# Side-chain replacements in a nanobody against a bacterial alpha/beta fold hydrolase

The starting design is a 118-residue nanobody (VHH), modelled against a surface of helices and loops on a bacterial alpha/beta fold hydrolase. All structures are computed, and each effect reflects how a prediction model rates the interface, with nothing measured.

Target sequence: MKLFARHLGSAHARPVLIMHGLFGSSDNWMRIGKALGEKYSVYLLDLRNHGNSPHSETHTYPAMTEDVREFLNDHGIDQATLIGHSMGGKVAMLLAQQYPHKVQKLVVVDVAPKVYSTAFFEQLLSALLSLDLSRLRSRQDADAQLASRIPNSVIRNFLLKNLARDEEGRFYWRANLPVLYRSLREIGDTIPEGEPFTGPTLFIRGGNSPYIQPEDEPLLRSRFPTAEIVTIPGAGHWVHYEAPEAFLRVVENFLESRVPGASE

Starting nanobody: DVQLVESGGGLVQPGGSLRLSCVASGFNFKESQMGWVRQAPGKGLEWVSEIWSPTFIAYADSVKGRFAISRDNAKNTLYLQMNRLKPEDTAVYYCARGEFGFLFLNYAGQGTQVTVSS

Predicted structure:
């Protein structure tokens, strides 16, 4: 399917694609995208069932990966650097495994190619789906109704970025919440096995995040033999939001580093 | 900085009840996910239950219907009411702070021993 994207920087610079996580969109990456856009041609994608991209009943990593491959072809991009967060990180890893010639460098933000529990996200989706959008008076009303179930205001604010109004002022979810709810098993699943991706690879974990554990390192290195793993202290799962300056420094240093094996 | 202190364990007969408590400090308790994990002798860690709010609660299938998790935000205290206890429930129980459905054992206390035996 044709994905929506925001483009930043010169079209003649090296291309960088950024893929958000579950409940995210290209909007979440505007700060990072603008900073990288000073040197790179940055595309902030909305993955299927999110943001301004089309809705589909199918929400699997192979399907999302083919959407990104289609995007590269439609934009005449022979090779790009990929930055993927969480769900988008799994898409980026699968693309790098299946189409290594299309990937210059890989940055994976706070996710490993393994199975994750979906119990938390099931409760989160249940909370969002419990809102009667036809009776909402405002975004503040939605926030107030969610507060007793989801007490963290930062999480509520992030989720409510998916709440939009149509031309008649009626509320709707930009994210396809019913499909995402039914697809939680697939979203939590690992990516298909494949040949190791031998290109330059960076894993960034939040120091307060449990998503990448020390026991995951053998898995990361077996699938991504050149992987570097960097911890950003004090950041949780949304590393780019919680520590944007440290995140940018790490990413920029990696992007500007020499490509391993290029001169062999 | 983050401290979690578990209590309320003990020896109980099959079919009995216990109530575990966990007093928390050093973080914003009321906005945090909290939960319980357990470690039976010679086994790995098992996730038991998690709570963010009274209407955001999850249980492992093995304890659903028998255990009830709750919290008192005014006292920064997490509870686990354990009913109809079985020998399989014998373990060290740890309370932990959570994020996105994970419980951080890096901040767990020393745990409290629950032994279900005749």
């Amino acid at each position: 399917m044709k994905l929506f994207a925001r483009h930043l920087g010169s079209a003649h610079a090296r291309p960088v694609l950024i893929m958000h996580g579950l409940f995210g969109s290209s909007d979440n990456w505007m700060r990072i995208g603008k900073a990288l856009g000073e040197k790179y041609s940055v595309y902030l994608l909305d993955l299927r069932n999110h943001g301004n991209s089309p809705h589909s009943e199918t929400h699997t990593y192979p399907a999302m990966t083919e959407d990104v491959r289609e995007f590269l072809n439609d934009h005449g991009i022979d090779q790009a650097t990929l930055i993927g967060h969480s769900m988008g990180g799994k898409v980026a890893m699968l693309l790098a495994q299946q189409y290594p010639h299309k990937v210059q460098k890989l940055v994976v933000v706070d996710v490993a190619p393994k199975v994750y529990s979906t119990a938390f996200f099931e409760q989160l989706l249940s909370a969002l789906l419990s809102l009667d959008l036809s009776r909402l008076r405002s975004r503040q009303d939605a926030d107030a109704q969610l507060a007793s179930r989801i007490p963290n205001s930062v999480i509520r604010n992030f989720l409510l970025k998916n709440l939009a109004r149509d031309e008649e002022g009626r509320f709707y979810w930009r994210a396809n919440l019913p499909v995402l709810y039914r697809s939680l098993r697939e979203i939590g699943d690992t990516i298909p096995e494949g040949e190791p991706f031998t290109g330059p690879t960076l894993f960034i974990r939040g120091g307060n995040s449990p998503y990448i554990q020390p026991e995951d390192e053998p898995l990361l290195r077996s699938r991504f033999p050149t992987a570097e793993i960097v911890t950003i202290p004090g950041a949780g799962h949304w590393v780019h939001y919680e520590a944007p300056e440290a995140f940018l420094r790490v990413v920029e240093n990696f992007l500007e580093s020499r490509v391993p094996g290029a001169s062999e | 900085d983050v401290q979690l202190v578990e209590s309320g364990g003990g020896l109980v007969q099959p079919g009995g009840s216990l109530r575990l408590s966990c007093v928390a400090s050093g973080f914003n308790f009321k906005e945090s996910q909290m939960g319980w994990v357990r470690q039976a002798p010679g086994k790995g860690l098992e996730w038991v239950s998690e709570i963010w709010s009274p209407t955001f609660i999850a249980y492992a299938d093995s304890v659903k219907g028998r255990f009830a998790i709750s919290r008192d935000n005014a006292k920064n205290t997490l509870y686990l009411q354990m009913n109809r206890l079985k020998p399989e429930d014998t373990a060290v129980y740890y309370c932990a702070r959570g994020e996105f459905g994970f419980l951080f054992l890096n901040y767990a206390g020393q745990g409290t021993q629950v032994t279900v035996s005749s």

Residues are numbered sequentially along each chain, not by an antibody convention.

The nanobody gathers Q33, W52, F56 and F100 around the target's helical residue F120. On one side, binder S53 hydrogen bonds to the backbone of target S148 and R149, and the backbone of binder T55 bonds to R149. On the other, binder F102 lies against target Y116, P210 and Y211, and binder F104 against the loop from N208 to P210. Binder E99 hydrogen bonds to the backbone of target H237, close to the like charge of target E242.

Each mutant is made from, and compared with, the baseline, meaning the best design so far.

## P54->L

Binder P54 lies between S53 and T55 and has no steady contact with the target. With leucine here, predicted affinity is much lower, and the nanobody cannot be placed with confidence. Proline restricts the backbone, so it may hold its neighbours in position for their hydrogen bonds.

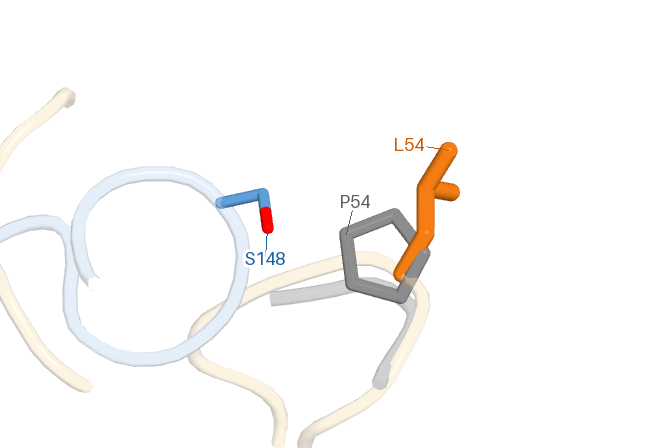
P54->L near target S148, with the old side chain in gray, the new one in orange and the target residue in blue. Throughout, dashed lines are the polar contacts of just the one model drawn; some don't hold up in repeat predictions, and the text doesn't count them.

## F56->M

Binder F56 rests against target F120, Q123, L124, R149 and I150. When methionine takes its place, the modelled interaction gets much weaker and no reliable pose emerges. Methionine is also hydrophobic, but its flexible chain probably cannot stand in for a broad, rigid ring.

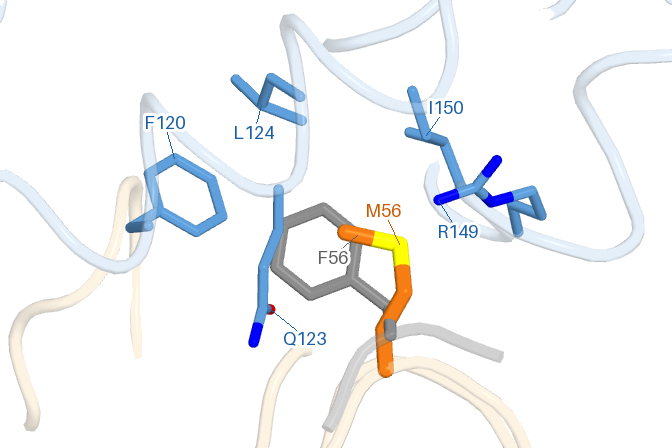
F56->M among target F120, Q123, L124, R149 and I150.

## F104->S

Binder F104 covers target N208, S209 and P210. Replacing it with serine is expected to enhance affinity, and this mutant becomes the baseline.

S104 touches only P210, while binder E99 gains packing against target S209 and P210. Removing the ring plausibly lets this part of the nanobody settle more comfortably against the target loop. A residue can thus lose contacts while the interface as a whole benefits.

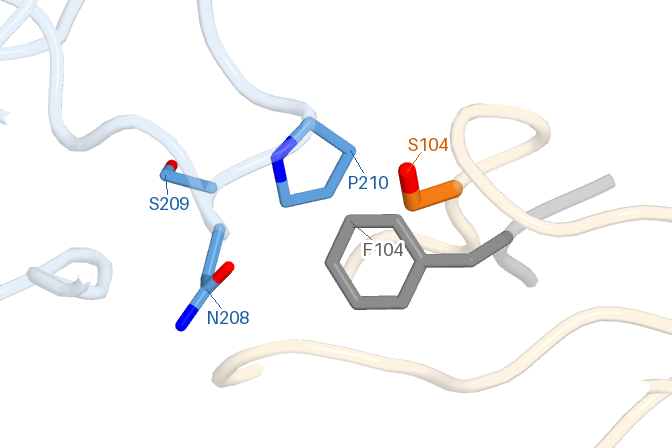
F104->S beside target N208, S209 and P210.

## T55->Y and S104->H

Binder T55 leans on target R149 and bonds to it through the backbone, while binder S104 touches target P210. With tyrosine and histidine in these positions, predicted affinity is far lower, and the binding arrangement becomes uncertain. Either ring could disturb the local fit, but the pair does not reveal which matters.

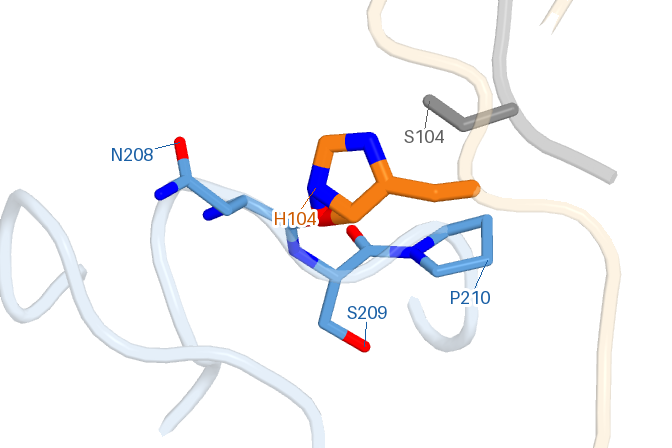
S104->H beside target N208, S209 and P210.

## S53->R and G101->H

Binder S53 hydrogen bonds to the backbone of target S148 and R149, and binder G101 only grazes target F120. Introducing arginine and histidine is expected to reduce affinity sharply. No dependable complex is predicted. Arginine probably cannot reproduce serine's short-range bonds, and histidine adds bulk where there was no side chain, so either could be responsible.

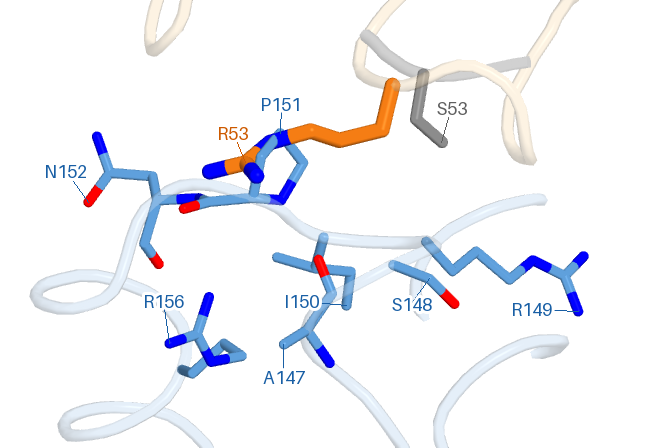
S53->R, with the mutant laid onto the earlier design's pose, near target A147 to N152 and R156.

## S104->V

Valine replaces binder S104, the small polar residue against target P210. The modelled interaction gets far weaker, leaving no well-defined pose. Size alone is an unlikely cause, since the starting design accommodates phenylalanine here. Valine branches close to the backbone, which may suit this loop's conformation poorly.

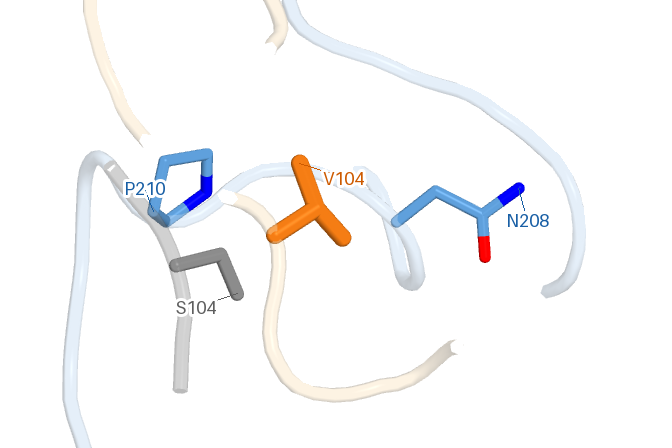
S104->V beside target N208 and P210.

## Q33->F and F102->D

Binder Q33 touches target F120, and binder F102 sits against target Y116, P210 and Y211. This mutant adds a ring at the first position and exchanges one for aspartate at the second. Predicted affinity is much lower, with no trustworthy placement of the nanobody. A charge against proline and tyrosine rings is likely to be costly, although crowding at position 33 could also contribute.

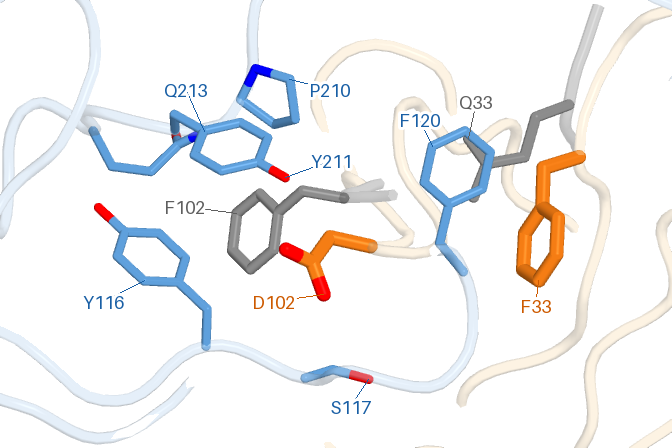
F102->D and Q33->F with target Y116, S117, F120, P210, Y211 and Q213.

## E50->W and F100->L

Binder E50 scarcely reaches target F120. In the baseline, binder F100 contacts target F120, F121, L124, I155, H237 and W238, and its backbone hydrogen bonds to Y211. With tryptophan at 50 and leucine at 100, the modelled interaction gets stronger. Both replacements join S104 in the baseline.

W50 lies against target A119 and F120, while L100 contacts target F120, Y211, H237 and W238. Binder E99 loses its contact with target S209. Trading a marginal acidic group for a large ring beside F120 is a plausible source of the gain, but neither replacement is tested alone.

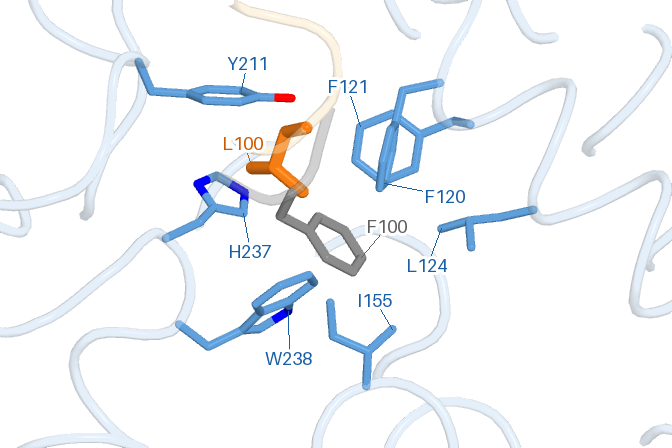
F100->L among target F120, F121, L124, I155, Y211, H237 and W238.

## G101->F

Binder G101, in glancing contact with target F120, becomes phenylalanine. The replacement is expected to reduce affinity greatly.

The new ring reaches target F120, F121, L124, I155, F158 and W238, but the nanobody shifts. Although binder W47 gains target A119, binder W50 loses it, and binder L100 leaves target F120 and Y211. The ring seems to compete for the surface that position 100 already uses, making its contacts at its neighbour's expense.

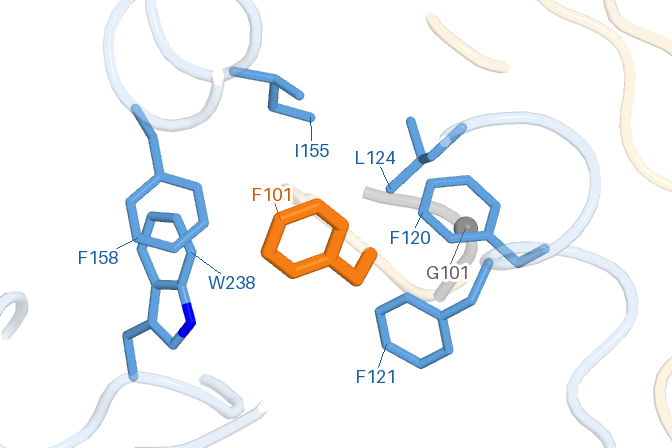
G101->F, with the old binder laid onto the new pose, among target F120, F121, L124, I155, F158 and W238.

## F56->Y

Tyrosine adds a hydroxyl to binder F56, whose ring meets target F120, Q123, L124, R149 and I150. Predicted affinity is far lower, and the model finds no convincing pose. The site may lack room for the hydroxyl, or may bury it without a hydrogen-bonding partner.

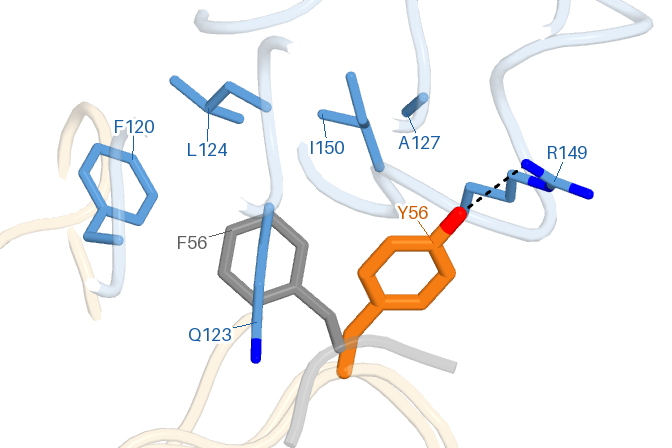
F56->Y among target F120, Q123, L124, A127, R149 and I150.

## F56->I

Isoleucine offers the same target patch, around F120 and L124, a branched aliphatic group in place of binder F56. The modelled interaction gets much weaker, and the nanobody's position is unresolved. Together with methionine and tyrosine, this suggests that the site favors a side chain that is both flat and nonpolar.

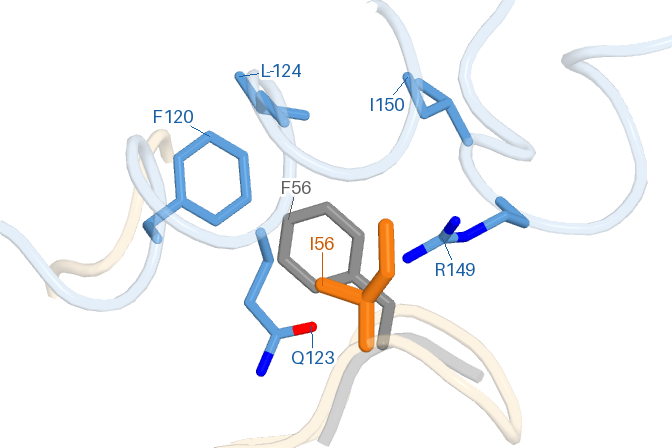
F56->I among target F120, Q123, L124, R149 and I150.

## W52->V and F56->L

Binder W52 spans target F120, I150, P151, N152 and I155, sharing F120 and I150 with binder F56. Shrinking them to valine and leucine is expected to reduce affinity severely. No reliable pose remains, probably because so much packing surface is removed. Given the sensitivity of position 56, the separate cost of losing W52 is unknown.

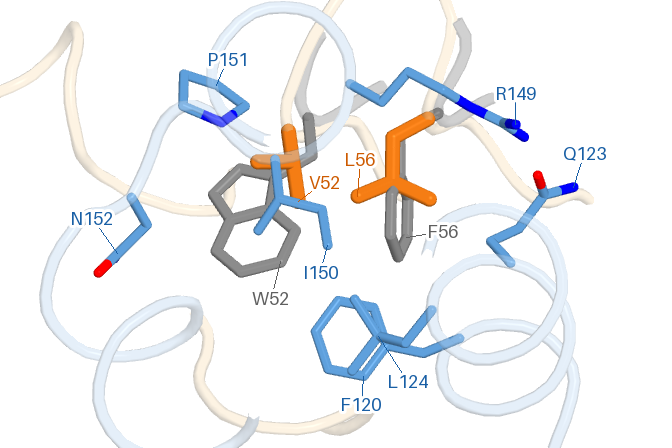
F56->L and W52->V with target F120, Q123, L124 and R149 to N152.

## G101->T

Threonine puts a small, branched, polar side chain on binder G101, which just brushes target F120. Predicted affinity is much lower.

T101 hydrogen bonds to the backbone of target H237 and contacts H237, W238 and E242. The pose moves, bringing binder A58, L100 and F102 against target A119, V154 and F120, respectively. As with phenylalanine at 101, binder W50 loses target A119 and binder L100 loses target F120 and Y211. The new bond apparently does not repay the disturbed packing.

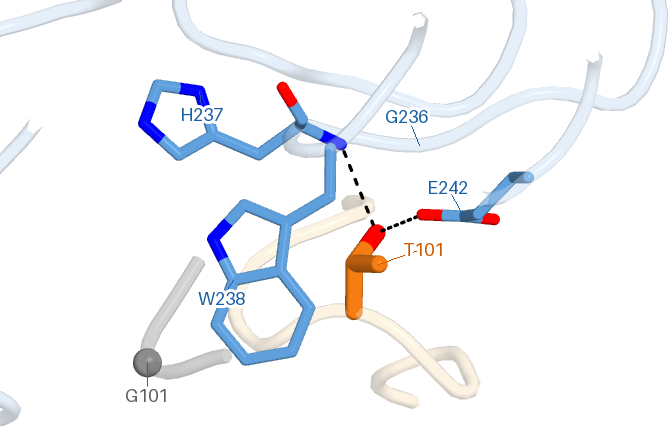
G101->T, with the old binder laid onto the new pose, beside target G236, H237, W238 and E242.

## F56->M and L100->H

Methionine replaces binder F56 in its patch between target F120 and I150, and histidine replaces binder L100 against target F120, Y211, H237 and W238. The modelled interaction gets far weaker.

H100 keeps leucine's partners, adds target F121 and hydrogen bonds to Y211, while M56 loses target I150. Binder S53 gains target P151, and binder E99 gains target G236 and H237. However, S53 loses its bond to target S148, and binder T55 loses both its bond and its packing with target R149. F56->M is damaging alone in an earlier baseline and may explain the result, which leaves the effect of histidine unsettled.

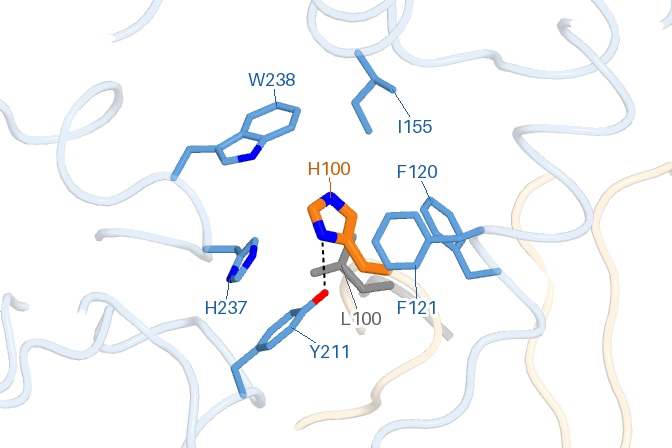
L100->H among target F120, F121, I155, Y211, H237 and W238.

## L100->M

Binder L100, which contacts target F120, Y211, H237 and W238, becomes the longer, unbranched methionine. Predicted affinity is higher, and M100 is carried into the baseline.

Methionine retains those partners and also reaches target F121, although a backbone hydrogen bond from binder I57 to target Q123 is lost. Its flexible chain and polarizable sulfur probably fit well among these aromatic rings. The contrast with methionine at position 56 shows how much a side chain's value depends on its surroundings.

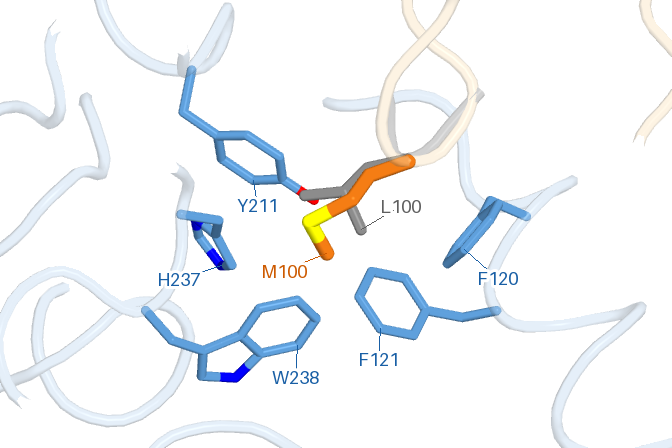
L100->M among target F120, F121, Y211, H237 and W238.

## F56->V and G101->V

Valine replaces both binder F56, against target F120, Q123, L124, R149 and I150, and binder G101, at the edge of F120. The pair is expected to reduce affinity markedly, and the complex cannot be modelled with confidence. Other single replacements at each position are harmful, so both may contribute.

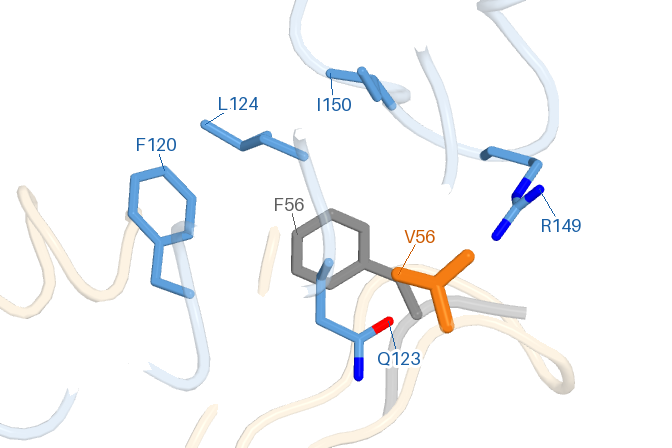
F56->V among target F120, Q123, L124, R149 and I150.

## G101->D

Aspartate brings a negative charge to binder G101, which has only slight contact with target F120. The modelled interaction gets much weaker.

D101 touches target H237, and the nanobody shifts. Binder W47 gains target S117 and A119, and the backbone of binder I57 regains its bond to target Q123, but binder M100 loses target F120, F121 and Y211. Aromatic, polar and acidic side chains at 101 all displace position 100, which suggests that glycine's small size or backbone freedom keeps this loop seated.

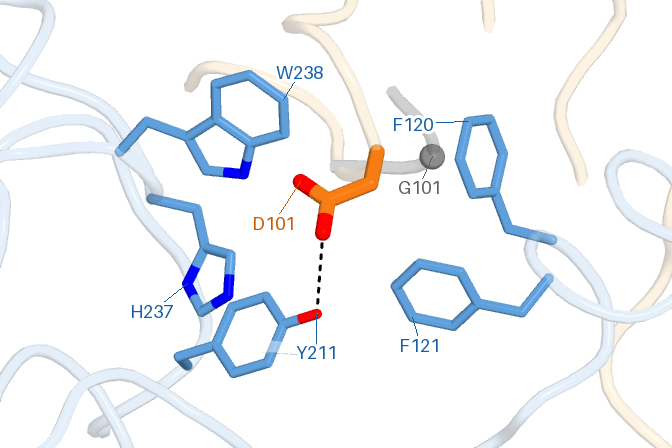
G101->D, with the old binder laid onto the new pose, near target F120, F121, Y211, H237 and W238.

## The final design: E50->W, F100->M and F104->S

The best design is the baseline established by L100->M, carrying W50, M100 and S104. Its predicted affinity is much higher than that of the starting design, and its interface is modelled with moderate confidence.

Final nanobody: DVQLVESGGGLVQPGGSLRLSCVASGFNFKESQMGWVRQAPGKGLEWVSWIWSPTFIAYADSVKGRFAISRDNAKNTLYLQMNRLKPEDTAVYYCARGEMGFLSLNYAGQGTQVTVSS

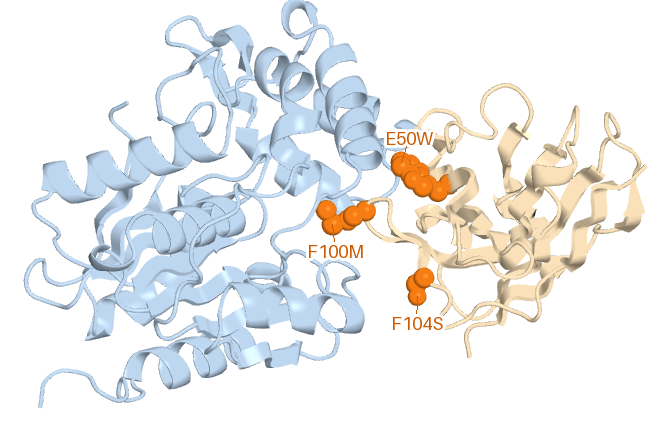
The whole final complex, with the target in pale blue, the binder in pale orange and the side chains that differ from the start as orange spheres.

## What this target wants from a binder

The predictions favor a hydrophobic enclosure around target F120, formed by binder W50, W52, F56 and M100. Position 56 has the clearest preference, with phenylalanine far ahead of methionine, isoleucine and tyrosine. At 100, methionine is favored over leucine for the aromatic cluster of target F120, F121, Y211, H237 and W238. The tryptophans at 50 and 52, and F102 against target Y116, P210 and Y211, are supported by their contacts and by paired replacements only.

Around this core, the predictions favor small residues: binder S53 and T55 for hydrogen bonds at target S148 and R149, P54 and G101 probably for loop shape, and S104 beside target P210. They argue against leucine at 54, valine at 104 and every side chain tried at 101, where new contacts come at the cost of the packing around target F120.